Biochemist: The target is a thioesterase domain-containing protein from Sphingomonadales.

Its sequence: MAEGPWAGWSCWTDTAPGTFLDSAIGTSYSRSDAADRATVMLESRPSHANRLGLLHGGLLAAFADHAYFAALAAMGRPEQAAAVTVDLGMQYCGSGKIGPVLRAEVELLRETGRLMFLRLTVFQDDDLIAASNATVRKAPEARKPLSK

The starting minibinder: MDLDDVEYIRAYLRYRNKEYLIDIYRYGGYLIIVLRAREADSSDPEWRQIGVAAGPDAEKSVEEAIESARRFLRRFGVDISEAKIKIRVERRQ

Predicted structure:
């Protein structure tokens, strides 16, 4: 984002409206922290609530799954938007609230020829909400633009 | 021009005090647009990613892909309707 409260963050969106990301999750904001680490943020909203008014566990899983790809893009791998999640594990460590921003801290653990192994932790402020791990099957790398 | 003849499109422009780099990738049935920016004439040459857009590969020409990039720049708060855009189209070897 060039301006506003998310200045300096990368915004992720789909090219068409009405996708699961657009309608159910919302806009995420990402930033690289290192070559193998990134932060992904999501503003919580009322539609993310379960029947008790807390963050829905399904929303947390969907956010984690999306966050791996937003983080990979921030780490310099935007072509992996076409990659596929092979597995996703979730540990729901605490109750999440509607209002505070969700912060996913994402780490790329290892990359092989076909696979990437990742983990993340979700916080709201200092509260631990969830932990996750994933295996992603890589998309073919796009040819990089010439530097000239 | 036929977008199917290229692996990616890179566009560059300078608008006011900023420079913008737009990369358009197509593979796996997806079109991915990456927007980067930096301050013009800065001693810091680092490009910062400001946005990513992804979706079905529906663009059929370079002109359509550039217009999509212009729309996405607007969604990230950049209105370049009058700015000149320099385009490099990279072909598969």
């Amino acid at each position: 984002m060039a301006e506003g409260p998310w200045a300096g963050w990368s915004c992720w969106t789909d090219t068409a409206p009405g996708t699961f990301l657009d309608s159910a999750i919302g806009t995420s904001y990402s930033r690289s922290d290192a070559a193998d680490r990134a932060t992904v943020m999501l503003e919580s909203r009322p539609s993310h609530a379960n029947r008790l008014g807390l963050l829905h566990g399904g929303l947390l899983a969907a956010f984690a799954d999306h966050a791996y790809f937003a983080a990979l893009a921030a780490m310099g791998r935007p072509e992996q938007a076409a990659a596929v999640t092979v597995d996703l594990g979730m540990q729901y460590c605490g109750s999440g609230k509607i209002g505070p921003v969700l912060r996913a801290e994402v780490e790329l653990l290892r990359e092989t020829g076909r696979l990437m192994f990742l983990r993340l932790t979700v916080f709201q402020d200092d509260d631990l909400i969830a932990a996750s791990n994933a295996t992603v099957r890589k998309a073919p790398e796009a040819r990089k633009p010439l530097s000239k | 021009m036929d977008l199917d003849d290229v692996e990616y499109i890179r566009a560059y422009l300078r608008y006011r005090n900023k420079e913008y780099l737009i990369d358009i990738y197509r593979y796996g049935g997806y079109l991915i647009i990456v927007l980067r920016a930096r301050e013009a004439d800065s001693s810091d040459p680092e490009w910062r990613q400001i946005g990513v857009a992804a979706g079905p590969d529906a663009e059929k020409s370079v002109e359509e892909a550039i217009e999509s990039a212009r729309r996405f720049l607007r969604r990230f708060g950049v209105d370049i309707s009058e700015a000149k855009i320099k385009i490099r189209v990279e072909r598969r070897q």

Where is the site?

Structural biologist: Along the target's strand from Ser10 to Asp14, which pairs with the binder's fourth strand. The site also includes a helical patch from Pro78 to Ala82 and loops at both ends of the target. Every structure and binding verdict here comes from computation, not measurement.

Biochemist: Any binding penalty from p.Arg92Lys in the binder?

Structural biologist: None predicted, and no bonus either. Arg92, in a loop, only grazes the target's Arg143, and lysine makes no lasting contact, so little seems at stake. The parent sequence, our best so far, stays.

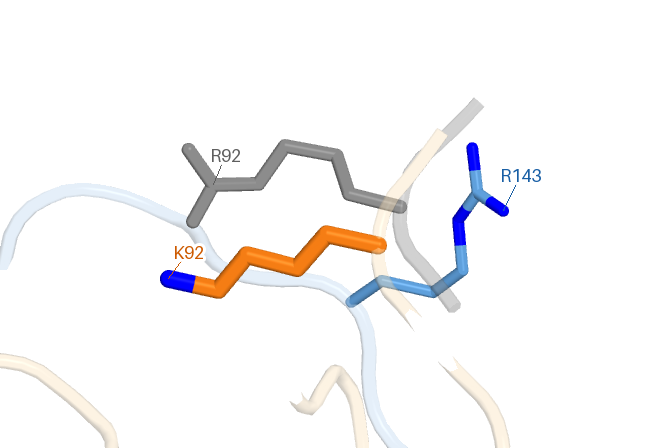
The p.Arg92Lys replacement near target Arg143, with the old side chain gray, the new one orange and target residues blue. Dashes in these pictures mark polar contacts in a single prediction; the text follows the consensus of the predictions, so the two can differ.

Biochemist: Following p.Tyr27Arg and p.Phe76Tyr, how does the variant compare with the parent sequence?

Structural biologist: It is predicted to bind comparably, so neither is kept. On the second strand, Arg27 retains the target's Glu79, Ala82 and Ala142, trading Ala139 for Glu141. On the helix, Tyr76 still meets the target's Met1 and Cys11 and adds a hydrogen bond to the Cys11 backbone, without evident benefit.

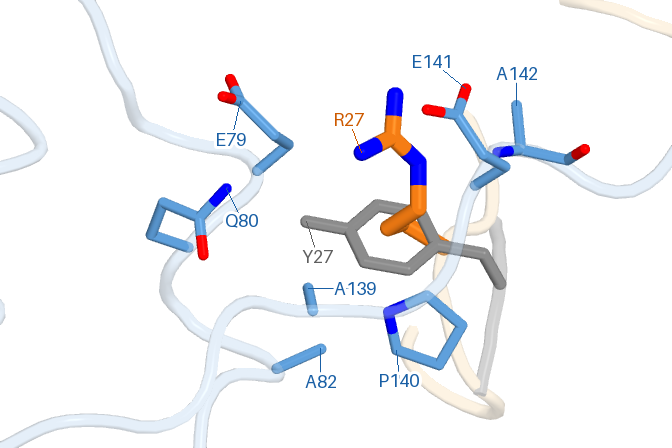
The p.Tyr27Arg replacement among target Glu79, Ala82, Glu141 and Ala142.

Biochemist: Do p.Tyr8Ala and p.Ile32Tyr compromise recognition of the target?

Structural biologist: Yes, predicted recognition is severely compromised. In the parent sequence, first-strand Tyr8 lies against the target's Lys144 and Pro145, and third-strand Ile32 against its Glu79 and Ala81. The variant cannot be placed reliably, so lost packing and added crowding are only possible explanations.

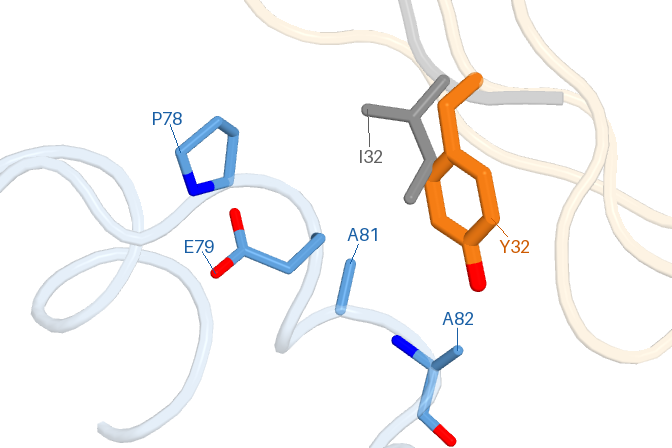
The p.Ile32Tyr replacement beside target Pro78, Glu79, Ala81 and Ala82.

Biochemist: Weaker or stronger: the binder with p.Gly55Arg and p.Glu90Gly?

Structural biologist: Weaker, by prediction. Fourth-strand Gly55 originally just brushes the target's Thr15, while fifth-strand Glu90 has no stable partner on the target. The variant's placement is uncertain, and these contacts don't explain the loss.

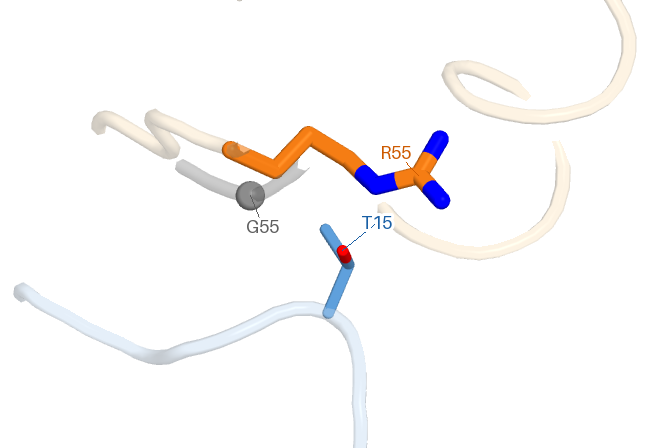
The p.Gly55Arg replacement near target Thr15.

Biochemist: Give me a call on p.Gly51His with p.Phe76Asn: keep, cut, or indifferent?

Structural biologist: Indifferent; modelled binding is flat, and the parent sequence stays. Gly51's backbone hydrogen bond to the target's Ser10 gives way to histidine packing against Cys11 and bonding to Thr13. Asn76 scarcely reaches the target's Met1, but the binder's Phe72 now meets both Met1 and Cys11. Gains and losses may cancel.

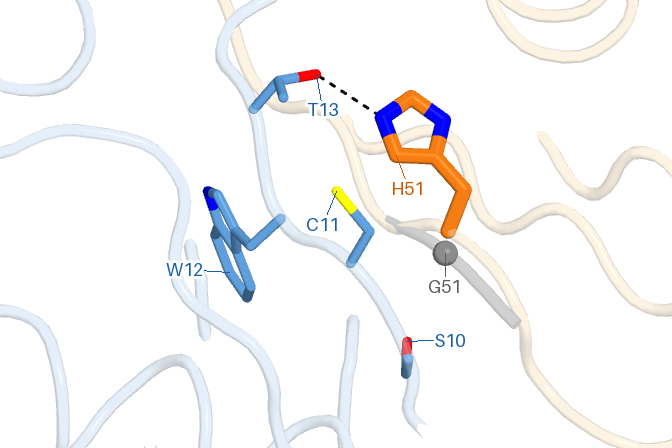
The p.Gly51His replacement alongside target Ser10 to Thr13.

Biochemist: Is the p.Val34Tyr variant a stronger binder than the parent sequence?

Structural biologist: No, it is predicted to be weaker. Third-strand Val34 rests on the target's Pro78, a compact nonpolar match. Tyrosine may be too large there, though no dependable arrangement emerges to show it.

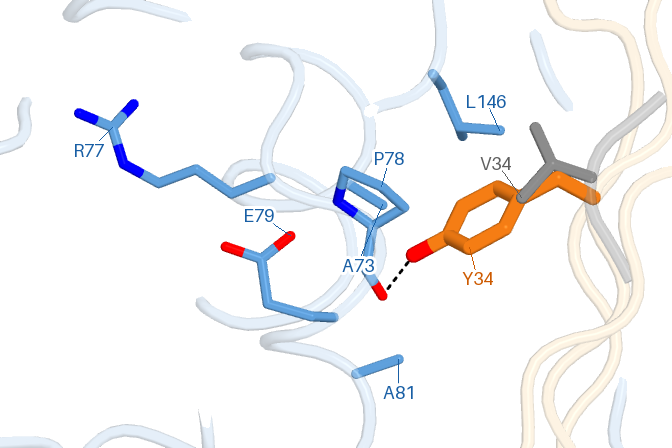
The p.Val34Tyr replacement near target Ala73, Arg77 and Pro78.

Biochemist: Any binding penalty from p.Tyr30Val?

Structural biologist: None; it's a large predicted bonus, and this becomes the parent sequence. On the third strand, valine touches the target's Ala82, as tyrosine does. Elsewhere, binder Val52 gains target Pro78 and binder Ala54 gains target Trp12, while binder Tyr27 and Ile32 lose Ala82 and Ala81, respectively. The smaller side chain may let the sheet settle more favorably.

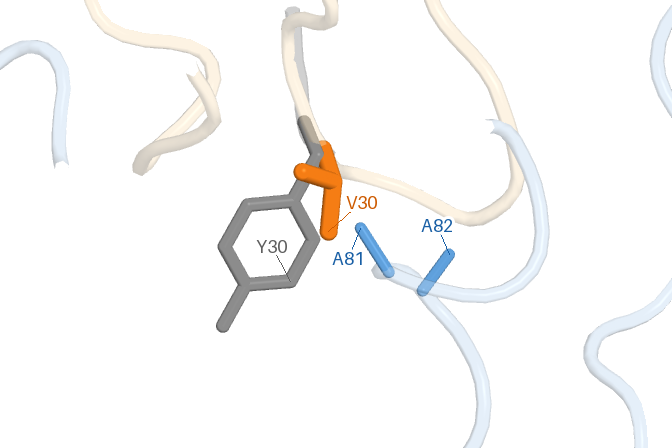
The p.Tyr30Val replacement beside target Ala81 and Ala82.

Biochemist: Following p.Ile50Tyr and p.Gly51Phe, how does binding compare?

Structural biologist: It is predicted to be far worse. Tyr50 keeps the backbone pairing with the target's Cys11 but loses isoleucine's pairing and packing with Met1, touching Ala2 instead. Phe51 meets the target's Cys11 but loses the bond to Ser10. The recently gained Pro78 and Trp12 contacts also disappear, suggesting that two rings together unsettle the pairing strand.

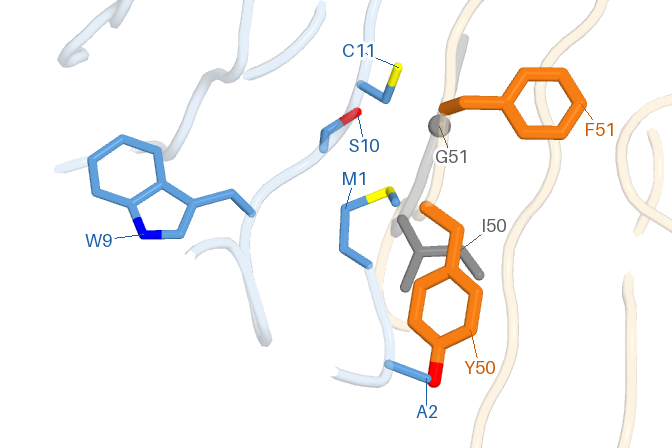
The p.Ile50Tyr and p.Gly51Phe replacements near target Met1, Ala2, Ser10 and Cys11.

Biochemist: Does combining p.Tyr27Arg with p.Ile32Tyr compromise recognition?

Structural biologist: Yes, badly, in the prediction. The parent sequence sets Tyr27 against the target's Glu79 and C-terminal loop, and Ile32 against its Pro78 and Glu79; the variant has no trustworthy placement. Arg27 is tolerated in an earlier pair, so suspicion falls on Tyr32, without proof.

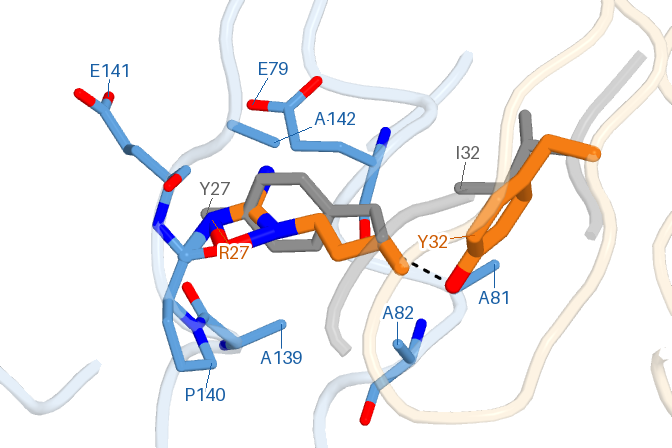
The p.Tyr27Arg and p.Ile32Tyr replacements near target Glu79, Ala81 and Ala139 to Ala142.

Biochemist: Weaker or stronger with p.Val52Ile and p.Phe76Leu?

Structural biologist: Neither, as modelled, so the parent sequence stands. Ile52 preserves valine's backbone bonds to the target's Cys11 and Thr13 and its packing against Trp12 and Pro78. Leu76, like phenylalanine, covers the target's Met1 and Cys11. Similar nonpolar side chains apparently do similar jobs.

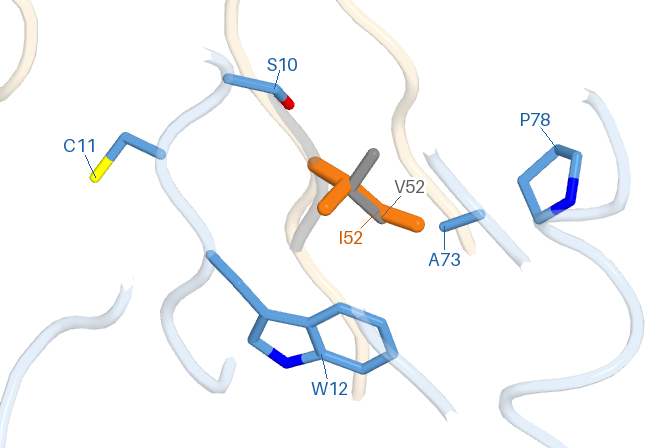
The p.Val52Ile replacement among target Cys11, Trp12 and Pro78.

Biochemist: Your call on p.Ile32Lys with p.Val52Thr: keep, cut, or indifferent?

Structural biologist: Cut; expected binding worsens sharply. Ile32 and Val52 both contact the target's Pro78, and Val52 also its Trp12. Charged or polar groups probably suit those rings poorly, even with the target's Glu79 nearby, but the variant's placement is too uncertain to tell.

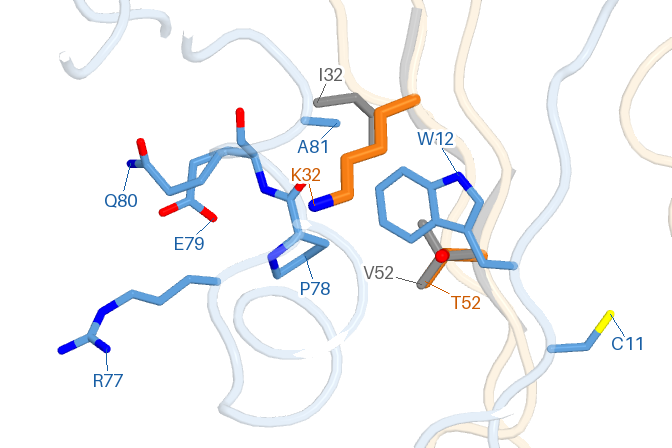
The p.Ile32Lys and p.Val52Thr replacements, overlaid on the parent sequence's pose, near target Trp12, Pro78 and Glu79.

Biochemist: Is the variant with p.Tyr25Phe and p.Tyr27Val a stronger binder?

Structural biologist: Yes, it is predicted to be stronger, and both carry forward. On the second strand, Phe25 exchanges the target's Pro145 for Pro78, Glu79 and Lys144. Val27 keeps the target's Glu79 and Ala142, swapping Ala139 and Glu141 for Ala82 and Pro140. Less polar side chains may fit better between helix and loop, though neither replacement can be credited alone.

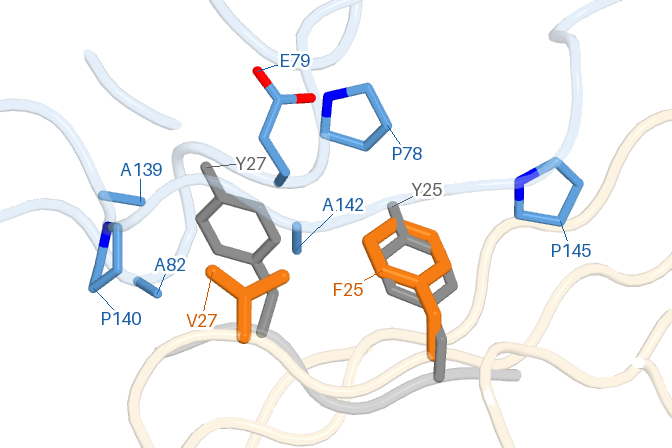
The p.Tyr25Phe and p.Tyr27Val replacements among target Pro78, Glu79, Ala82, Pro140 and Pro145.

Biochemist: Any binding penalty from p.Ala54Tyr with p.Arg75Tyr?

Structural biologist: Yes, a heavy predicted penalty. Tyr54 keeps alanine's backbone bonds to the target's Thr13 and Thr15 and adds packing against Trp12 and Ala81. On the helix, Tyr75 leaves the target's Thr13 for Met1 and Cys11. Binder Ile32 loses target Pro78, so the bulk may shift the sheet, but the contacts don't fully explain the drop.

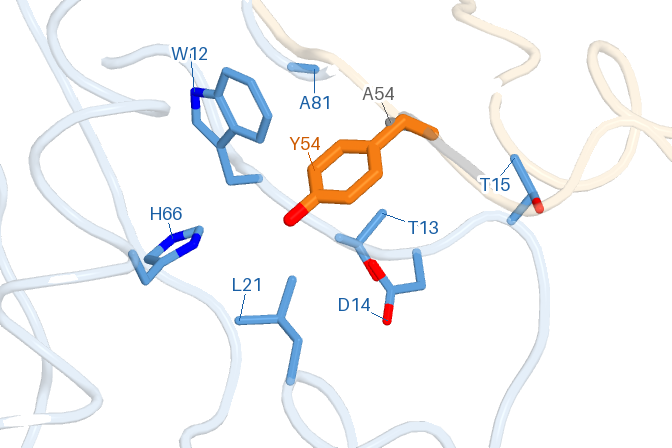
The p.Ala54Tyr replacement near target Trp12, Thr13, Thr15 and Ala81.

Biochemist: Following p.Ile50Val and p.Phe76Leu, how does the variant compare?

Structural biologist: It is predicted to bind better, and both join the parent sequence. Val50 keeps the backbone bonds to the target's Met1 and Cys11 and adds packing against Met1. Leu76 retains those same two partners, while binder Phe72 gains Cys11. Slightly smaller side chains may nest more closely, though their separate effects are unresolved.

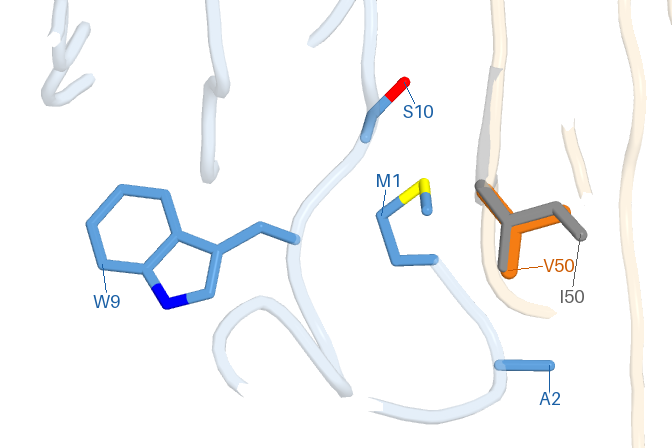
The p.Ile50Val replacement beside target Met1, Ala2, Trp9 and Ser10.

Biochemist: Does p.Val52Phe compromise recognition?

Structural biologist: Yes, modelled recognition suffers. Phenylalanine keeps valine's backbone pairing and its contact with the target's Trp12, and also reaches Ala73 and Pro78. The ring may crowd this space: touching more need not mean fitting better.

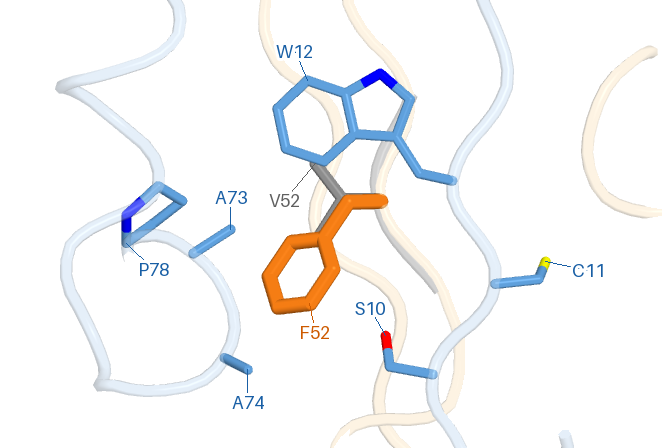
The p.Val52Phe replacement among target Trp12, Ala73 and Pro78.

Biochemist: Which design is best overall?

Structural biologist: The one carrying p.Tyr25Phe, p.Tyr27Val, p.Tyr30Val, p.Ile50Val and p.Phe76Leu. It is predicted to bind far better than the start, with a confidently modelled interface.

Its sequence: MDLDDVEYIRAYLRYRNKEYLIDIFRVGGVLIIVLRAREADSSDPEWRQVGVAAGPDAEKSVEEAIESARRFLRRLGVDISEAKIKIRVERRQ

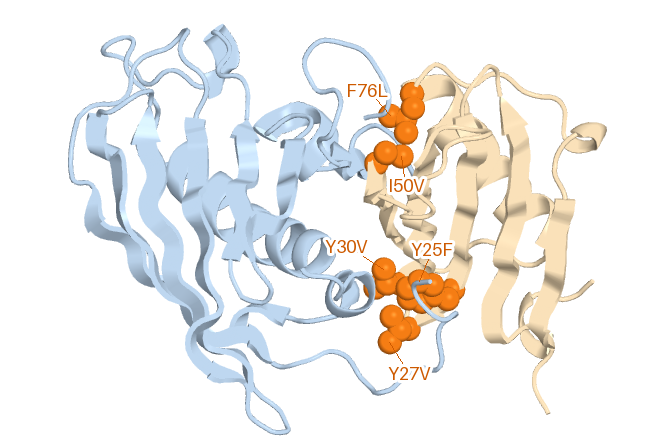
The whole final complex, with the target pale blue, the binder pale orange and side chains that differ from the start as orange spheres.

Biochemist: What does this target want from a binder?

Structural biologist: The predictions favor a strand whose backbone, at binder positions 50, 52 and 54, pairs with the target's Cys11, Thr13 and Thr15. Its side chains are modest: valine at 50, valine or perhaps isoleucine at 52, and alanine at 54.

Facing the target's helical patch, they favor compact nonpolar residues: Val27, Val30, Ile32 and Val34, with Phe25 alongside. Only Val30 has its benefit shown in isolation. Binder position 76 is tolerant, with leucine covering the target's Met1 and Cys11, while binder Tyr8 remains against the C-terminal loop.

They disfavor tyrosine at binder positions 30 and 34 and phenylalanine at 52. On evidence from paired replacements only, they also discourage tyrosine or lysine at 32, and aromatic pairs at 50 and 51 or at 54 and 75.